User: The target is a bacterial putative pterin-4-alpha-carbinolamine dehydratase.

Target sequence: MEKLNQQEIQAKMTELDPSWIIFGKFLHRELLFKNFVEAFSFITAVALLAEKANHHPNWNNAYNKVVIALSTHDADGITTKDFDLAKAIDKTALKYV

Starting nanobody, numbered sequentially along the chain: EVQLVESGGGLVQAGGSLRLSCAASGFTSRILATTWYRQAPGKEREWVAAINSEGYTAYADSVKGRFTISRDNSKNTVYLQMNSLKPEDTAVYYCNVRVRYRRLTTIQYWGQGTQVTVSS

Computed backbone of the complex, before any changes:
Amino acid sequence: MEKLNQQEIQAKMTELDPSWIIFGKFLHRELLFKNFVEAFSFITAVALLAEKANHHPNWNNAYNKVVIALSTHDADGITTKDFDLAKAIDKTALKYV
Amino acid sequence: EVQLVESGGGLVQAGGSLRLSCAASGFTSRILATTWYRQAPGKEREWVAAINSEGYTAYADSVKGRFTISRDNSKNTVYLQMNSLKPEDTAVYYCNVRVRYRRLTTIQYWGQGTQVTVSS
Repeated sequence: MEKLNQQEIQAKMTELDPSWIIFGKFLHRELLFKNFVEAFSFITAVALLAEKANHHPNWNNAYNKVVIALSTHDADGITTKDFDLAKAIDKTALKYV
Repeated sequence: EVQLVESGGGLVQAGGSLRLSCAASGFTSRILATTWYRQAPGKEREWVAAINSEGYTAYADSVKGRFTISRDNSKNTVYLQMNSLKPEDTAVYYCNVRVRYRRLTTIQYWGQGTQVTVSS
């Protein structure tokens, strides 16, 4: 899987929630939930999607805050796998509005 | 009223240095990240460097080791120190700021840009 160039990344960013940013070799998004239960429920849902896709995020959680960073280690950059997971994350996040 | 003002651009010879500033005013929400982009004539805009609210920085490969992004919170200003400039660095440089709008959403603000021209 080849890493995307900046032009390809910029074009695909328009398909994602505006909260995603390019941060070095990562797509990065910070989410705030109503409470820990909703944050952990969201994390659990995303974890199952990530396992199904065989592509896993770098992330952390503190109480109601979840920080997600997506990258493809073997490509040393951002690939279509990162964007596919980001789209699934966006869809999952809509359930918690 | 929210404003972003870039400054510090100009004409410089190859090998020279410039320091760009992005001064932010009127923001009432927390700034999550500030990013410098650039756009050369006839090319698409590309990101150059970013700094987040925690102070972590990231750089495009083309500028790593030559450019340094930094922040002065007392002045609400982000700087881009550009050293060892090359003609390929010639572009309009834009400051982009992301702020939290709602729990799950952000808003982006763009400056008007500052011209950097590197002569050979």

Every structure, gain, loss and neutral effect here is computed rather than measured.

Is A50W/Q108L harmful or helpful to the complex?

Model: Very harmful, by prediction. The binder's small A50, in CDR2, rests against target F23, while Q108 only grazes target P18. The variant cannot be placed reliably on the target. Tryptophan may crowd F23, although its effect cannot be separated from that of Q108L.

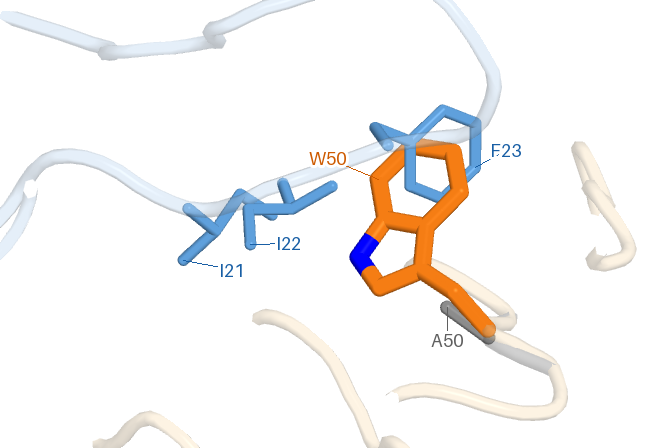
A50W laid onto the earlier pose near target I21, I22 and F23, with the old side chain gray, the new orange and target residues blue. The close-ups each come from a single predicted structure, whose polar contacts are dashed; the text follows the consensus of the predictions, so the two can differ.

User: Would R103W/T106H strengthen the binder's grip?

Model: No, the modelled grip weakens. In CDR3, R103 pairs backbone to backbone with target L32 and lies along L32, F33 and K34, while T106 hydrogen-bonds to target P18 and S19. Rings may fit these sites poorly, but the new contacts are uncertain.

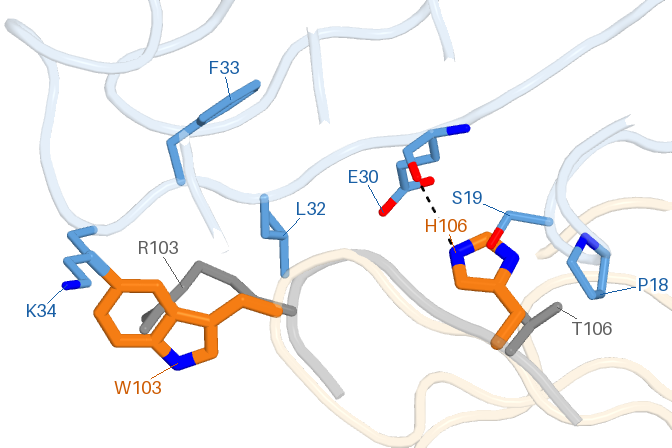
R103W and T106H near target P18, S19, L32 and K34.

User: Is N52H/T106R/Q108V a stronger binder?

Model: No, it is predicted to be far weaker. It alters N52, which touches target F23, and two residues beside target P18. No dependable pose emerges; one possibility is that arginine's charged tip is poorly accommodated where T106 meets the target backbone.

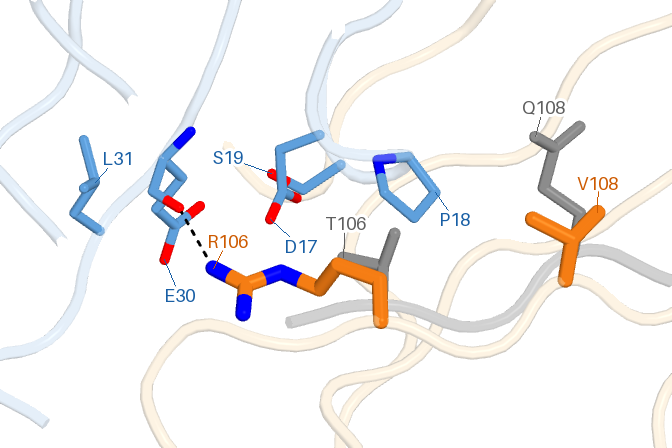
T106R and Q108V near target D17, P18 and S19.

User: How would binding shift with Y56E/L104P?

Model: It is expected to weaken greatly. Y56 leans on target F23, and L104 nestles among target L31, F33, Y96 and V97, its backbone bonding to target R29. The new arrangement is unresolved, but proline lacks leucine's reach and constrains the backbone, which could undermine that site.

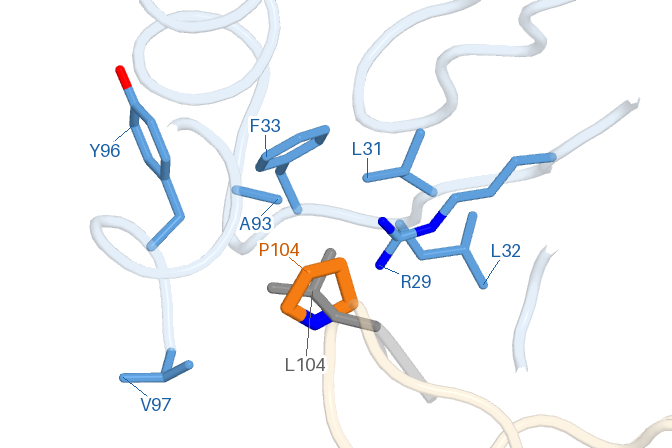
L104P near target R29, L31, F33, Y96 and V97.

User: What is your verdict on A58P/R103Y/L104F: a help, a hindrance, or neither?

Model: A large predicted hindrance. A58 touches target F23, while R103 and L104 hold the stretch around target L32, so both patches change together. Proline may distort CDR2 and the rings may crowd CDR3, though there is no trustworthy pose to check.

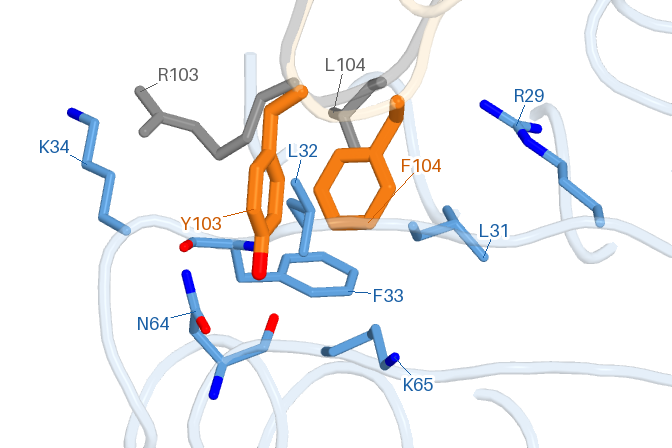
L104F and R103Y laid onto the earlier pose near target L31, L32, F33 and K34.

User: Does A50L/R103W retain, exceed or fall short of the binding of the incumbent, the best design so far?

Model: It falls far short in the predictions. The alanine against target F23 grows again, and the flexible arginine along target L32 becomes a bulky aromatic. Either could spoil the fit; the variant's placement is unclear.

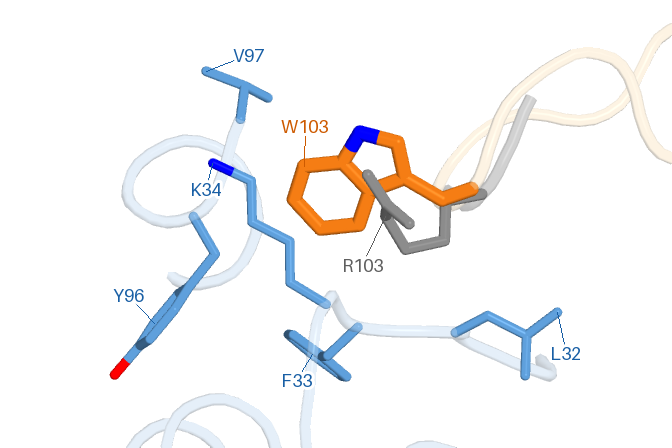
R103W near target L32, F33 and K34.

User: Is Y56W/T57L/R103I harmful or helpful?

Model: Harmful, as modelled. Y56 contacts target F23, T57 skims it, and R103 follows target L32 through K34. The replacements are greasier but yield no convincing pose, suggesting that hydrophobicity alone is insufficient.

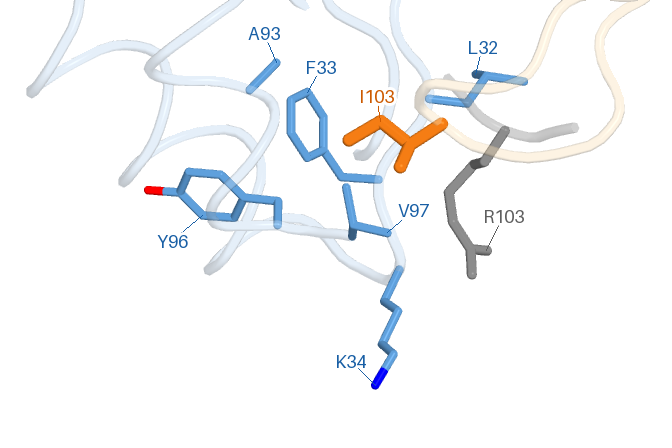
R103I near target L32, F33, K34 and Y96.

User: Would Y56I/R100V tighten the grip?

Model: No, computed binding stays roughly level, so the starting design remains the incumbent. I56 still touches target F23, but V100 gives up arginine's salt bridge to target E30 and its contact with target L32. R103 trades packing on target L32 and F33 for a salt bridge to target E38 and a hydrogen bond to the target Y96 backbone, which may compensate.

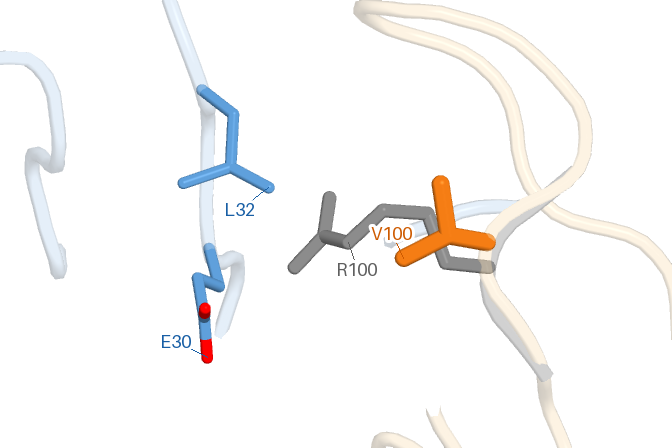
R100V near target E30 and L32.

User: Is L104F/T106Q a stronger binder?

Model: No, its predicted binding is weaker. L104 occupies the hydrophobic site around target L31 and F33, and T106 bonds to target P18 and S19. Phenylalanine may be too bulky for leucine's niche, though neither replacement's contacts can be assigned.

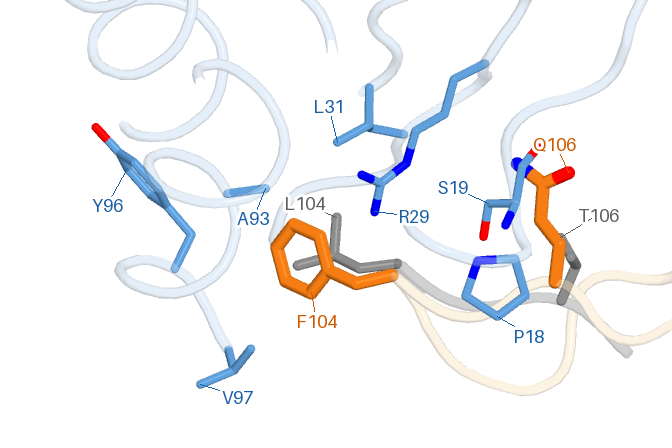
L104F and T106Q laid onto the earlier pose near target P18, S19, L31 and Y96.

User: How would binding shift with R100W/R103E?

Model: It would likely weaken, according to the predictions. Tryptophan cannot reproduce R100's salt bridge to target E30, and glutamate reverses the charge beside target L32 through K34. The ring's bulk or the new negative charge may matter, but the pose is too uncertain to tell.

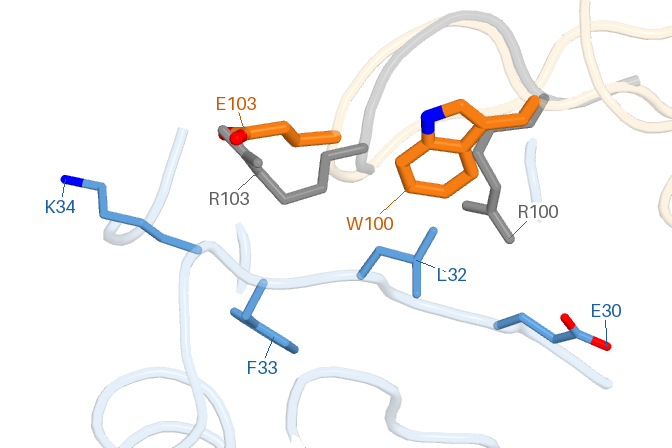
R103E and R100W near target E30, L32 and K34.

User: Is Y56T/R102T a help, a hindrance, or neither?

Model: A large predicted help, and both mutations enter the new incumbent. The smaller T56 touches target F23 as tyrosine does, while binder position 102 has no stable target contact before or after. The contacts do not explain this gain.

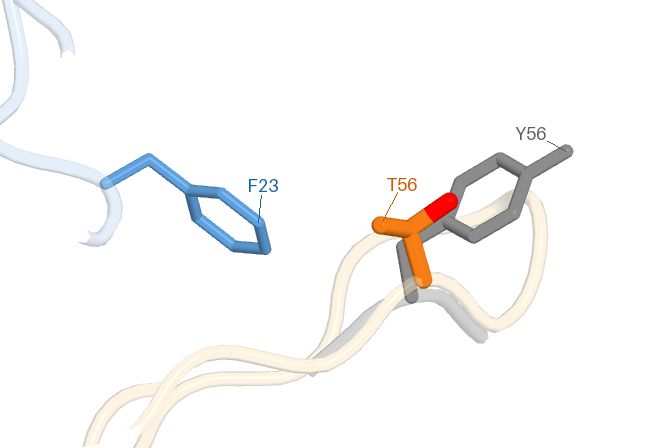
Y56T beside target F23.

User: Does T56Y/R100P/T105S retain, exceed or fall short of the incumbent's binding?

Model: It falls far short, as computed. P100 loses the salt bridge to target E30 and the contact with target L32. Y56 still meets target F23, and S105 brushes target S19 but no longer D17. Elsewhere, binder R30 approaches the similarly charged target K65. Since the earlier V100 variant tolerates losing the bridge, proline's rigidity or the restored tyrosine may matter more.

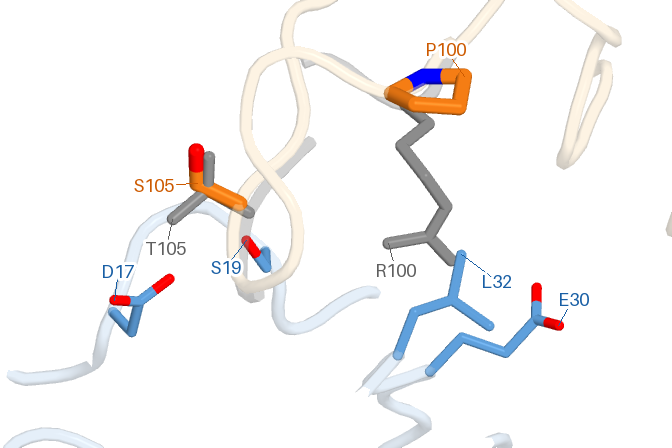
R100P and T105S near target D17, S19, E30 and L32.

User: Is T28I/N52L/T56R/Y101R harmful or helpful?

Model: Very helpful in the predictions, and all four mutations carry forward. L52 keeps asparagine's contact with target F23 and also reaches target H28, plausibly because leucine suits these ring surfaces. R56 stays against F23, while binder positions 28 and 101 still make no lasting contact. Framework W47 trades packing on target Q6 for F23 and bonds to the target I22 backbone, and R98 regains a bond to the target W20 backbone. No single mutation can take the credit.

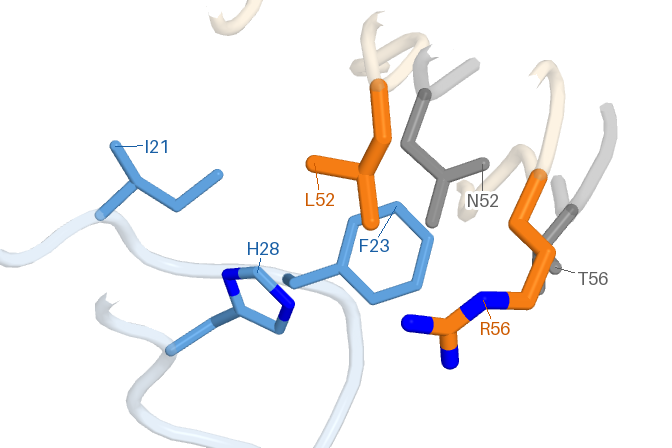
N52L and T56R near target I21, F23 and H28.

User: Would A50M/R98W strengthen the grip?

Model: No, the predicted grip weakens sharply. M50 spreads beyond target F23 to I21 and I22. W98 lies along target P18 through I21, but forfeits arginine's hydrogen bonds to the P18 and W20 backbones. Meanwhile binder W47 loses its bond to target I22 and its packing on F23, and L52 leaves target H28. The extra bulk may push these neighbours out of place.

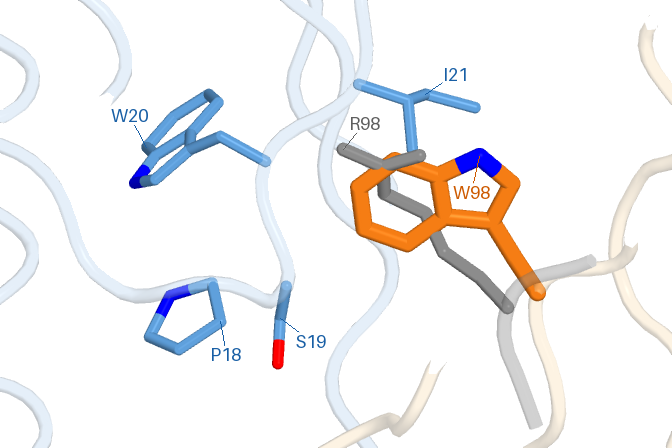
R98W near target P18, S19, W20 and I21.

User: Is R103H/L104I a stronger binder?

Model: No, it is modelled as much weaker. H103 loses arginine's backbone pairing with target L32 and its packing along L32 through K34, merely grazing target V97. I104 keeps only V97 of leucine's four packing partners and drops the bond to target R29. Binder T106 also loses a hydrogen bond to target S19. Removing a positive charge from beside target K34 apparently cannot offset this, and even a leucine isomer may have an unsuitable shape here.

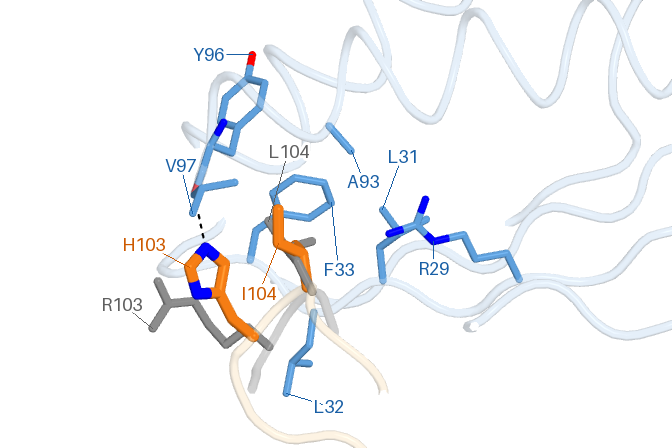
L104I and R103H near target R29, L31, L32, F33 and V97.

User: How would binding shift with L52Q/R56S?

Model: It is expected to weaken. Both positions stay against target F23, and Q52 keeps the contact with target H28, even adding a hydrogen bond to it. That bond may not repay the cost of stripping water from glutamine, although this trial cannot rule out an effect of R56S.

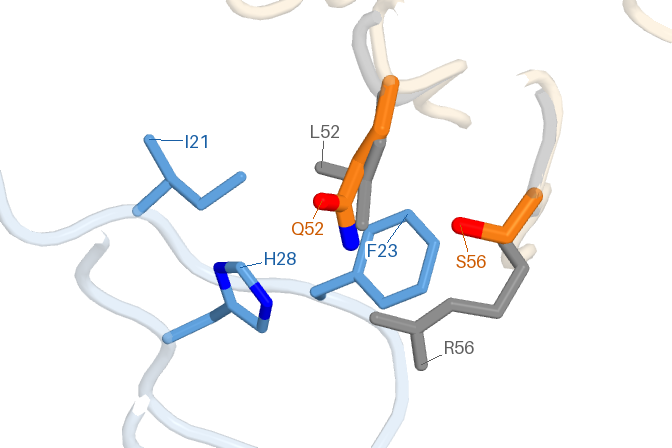
L52Q and R56S near target I21, F23 and H28.

User: What is your verdict on L52F/R56K/A58S/R98F: a help, a hindrance, or neither?

Model: Neither, by prediction, so the incumbent stays. F52 adds target I21 to its contacts with F23 and H28. K56 and S58 remain on target F23, with S58 also bonding to the target G24 backbone. F98 keeps target I21 but loses arginine's bonds to the target backbone. Elsewhere, binder Q108 picks up a bond to target P18, while framework R45 loses one to target Q10. The gains and losses may cancel.

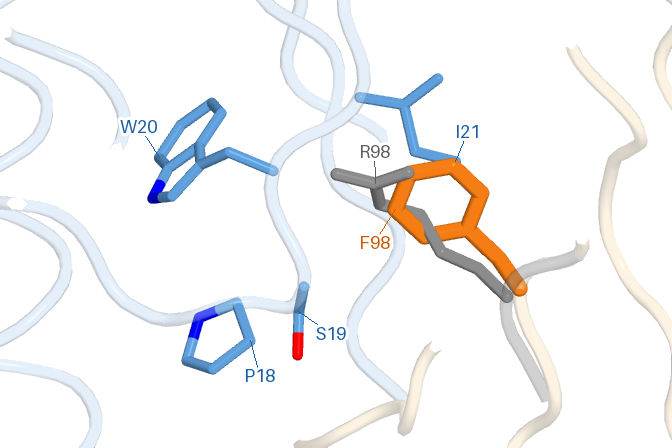
R98F near target P18, S19, W20 and I21.

User: Does L32T/T105S/T106M retain, exceed or fall short of the incumbent's binding?

Model: It exceeds it in the predictions, and all three mutations are kept. The binder's own position 32, in CDR1, only skims target E30 before and after, as position 105 does target S19. M106 gives up threonine's side-chain hydrogen bonding but still rests on S19 and bonds to it through its own backbone. Flexible methionine may settle well there, but the contacts offer no clear reason for the gain.

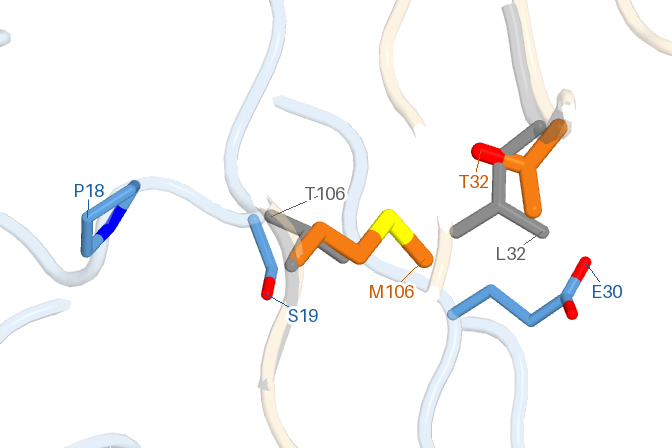
T106M and L32T near target P18, S19 and E30.

User: Is R56A/Y59M/R103W/L104P harmful or helpful?

Model: Very harmful, as computed. A56 still touches target F23, and M59 loses only a glancing contact with target G24. The larger changes are in CDR3: W103 abandons the pairing with target L32 and shifts to target L31 and V97, P104 retains only V97, and M106 loses its bond to target S19. Dislodging this loop is the likeliest explanation.

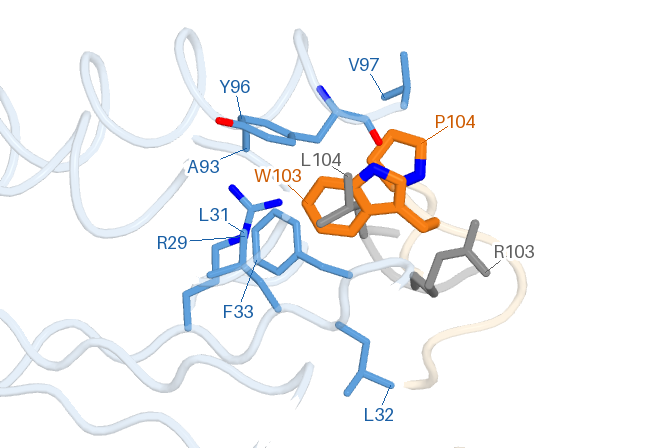
R103W and L104P near target R29, L31, L32, F33 and V97.

User: Which design is best overall, and what does this target want from a binder?

Model: The best is the incumbent from the L32T/T105S/T106M trial. It differs from the start by T28I/L32T/N52L/Y56R/Y101R/R102T/T105S/T106M and is predicted to bind far better, with a confidently modelled interface.

Final sequence: EVQLVESGGGLVQAGGSLRLSCAASGFISRITATTWYRQAPGKEREWVAAILSEGRTAYADSVKGRFTISRDNSKNTVYLQMNSLKPEDTAVYYCNVRVRRTRLSMIQYWGQGTQVTVSS

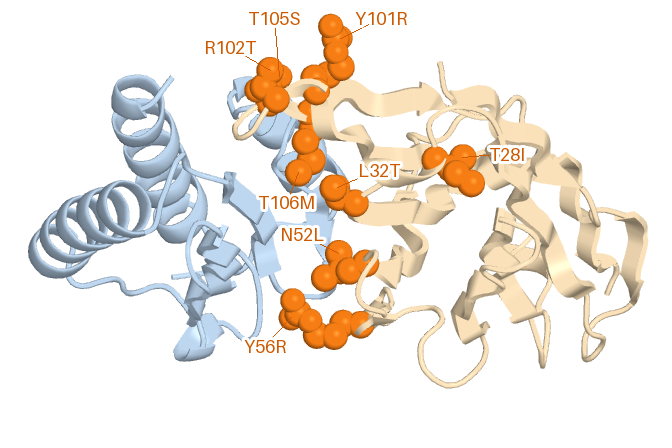
The whole final complex, with the target pale blue, the binder pale orange and side chains that differ from the start as orange spheres.

The predictions favor keeping binder R103 and L104, the first paired with the target L32 backbone and the second tucked among target L31, F33, Y96 and V97. Every trial that changes either fares worse, though none changes one alone. Binder R98 bonds to the target P18 and W20 backbones and R100 bridges to target E30, yet each can be replaced in some combinations without a clear loss. Threonine or methionine at binder 106 suits target S19.

Around target F23, the predictions favor framework W47, small residues at binder 50 and 58, and a hydrophobic side chain at 52 that also reaches target H28. Position 56 keeps its contact with many side chains, and threonine and arginine each appear in a large gain. With the caveat that mutations always come in groups, the predictions argue against enlarging A50, putting proline at contacting positions, or bringing tryptophan into binder positions 98, 100 or 103.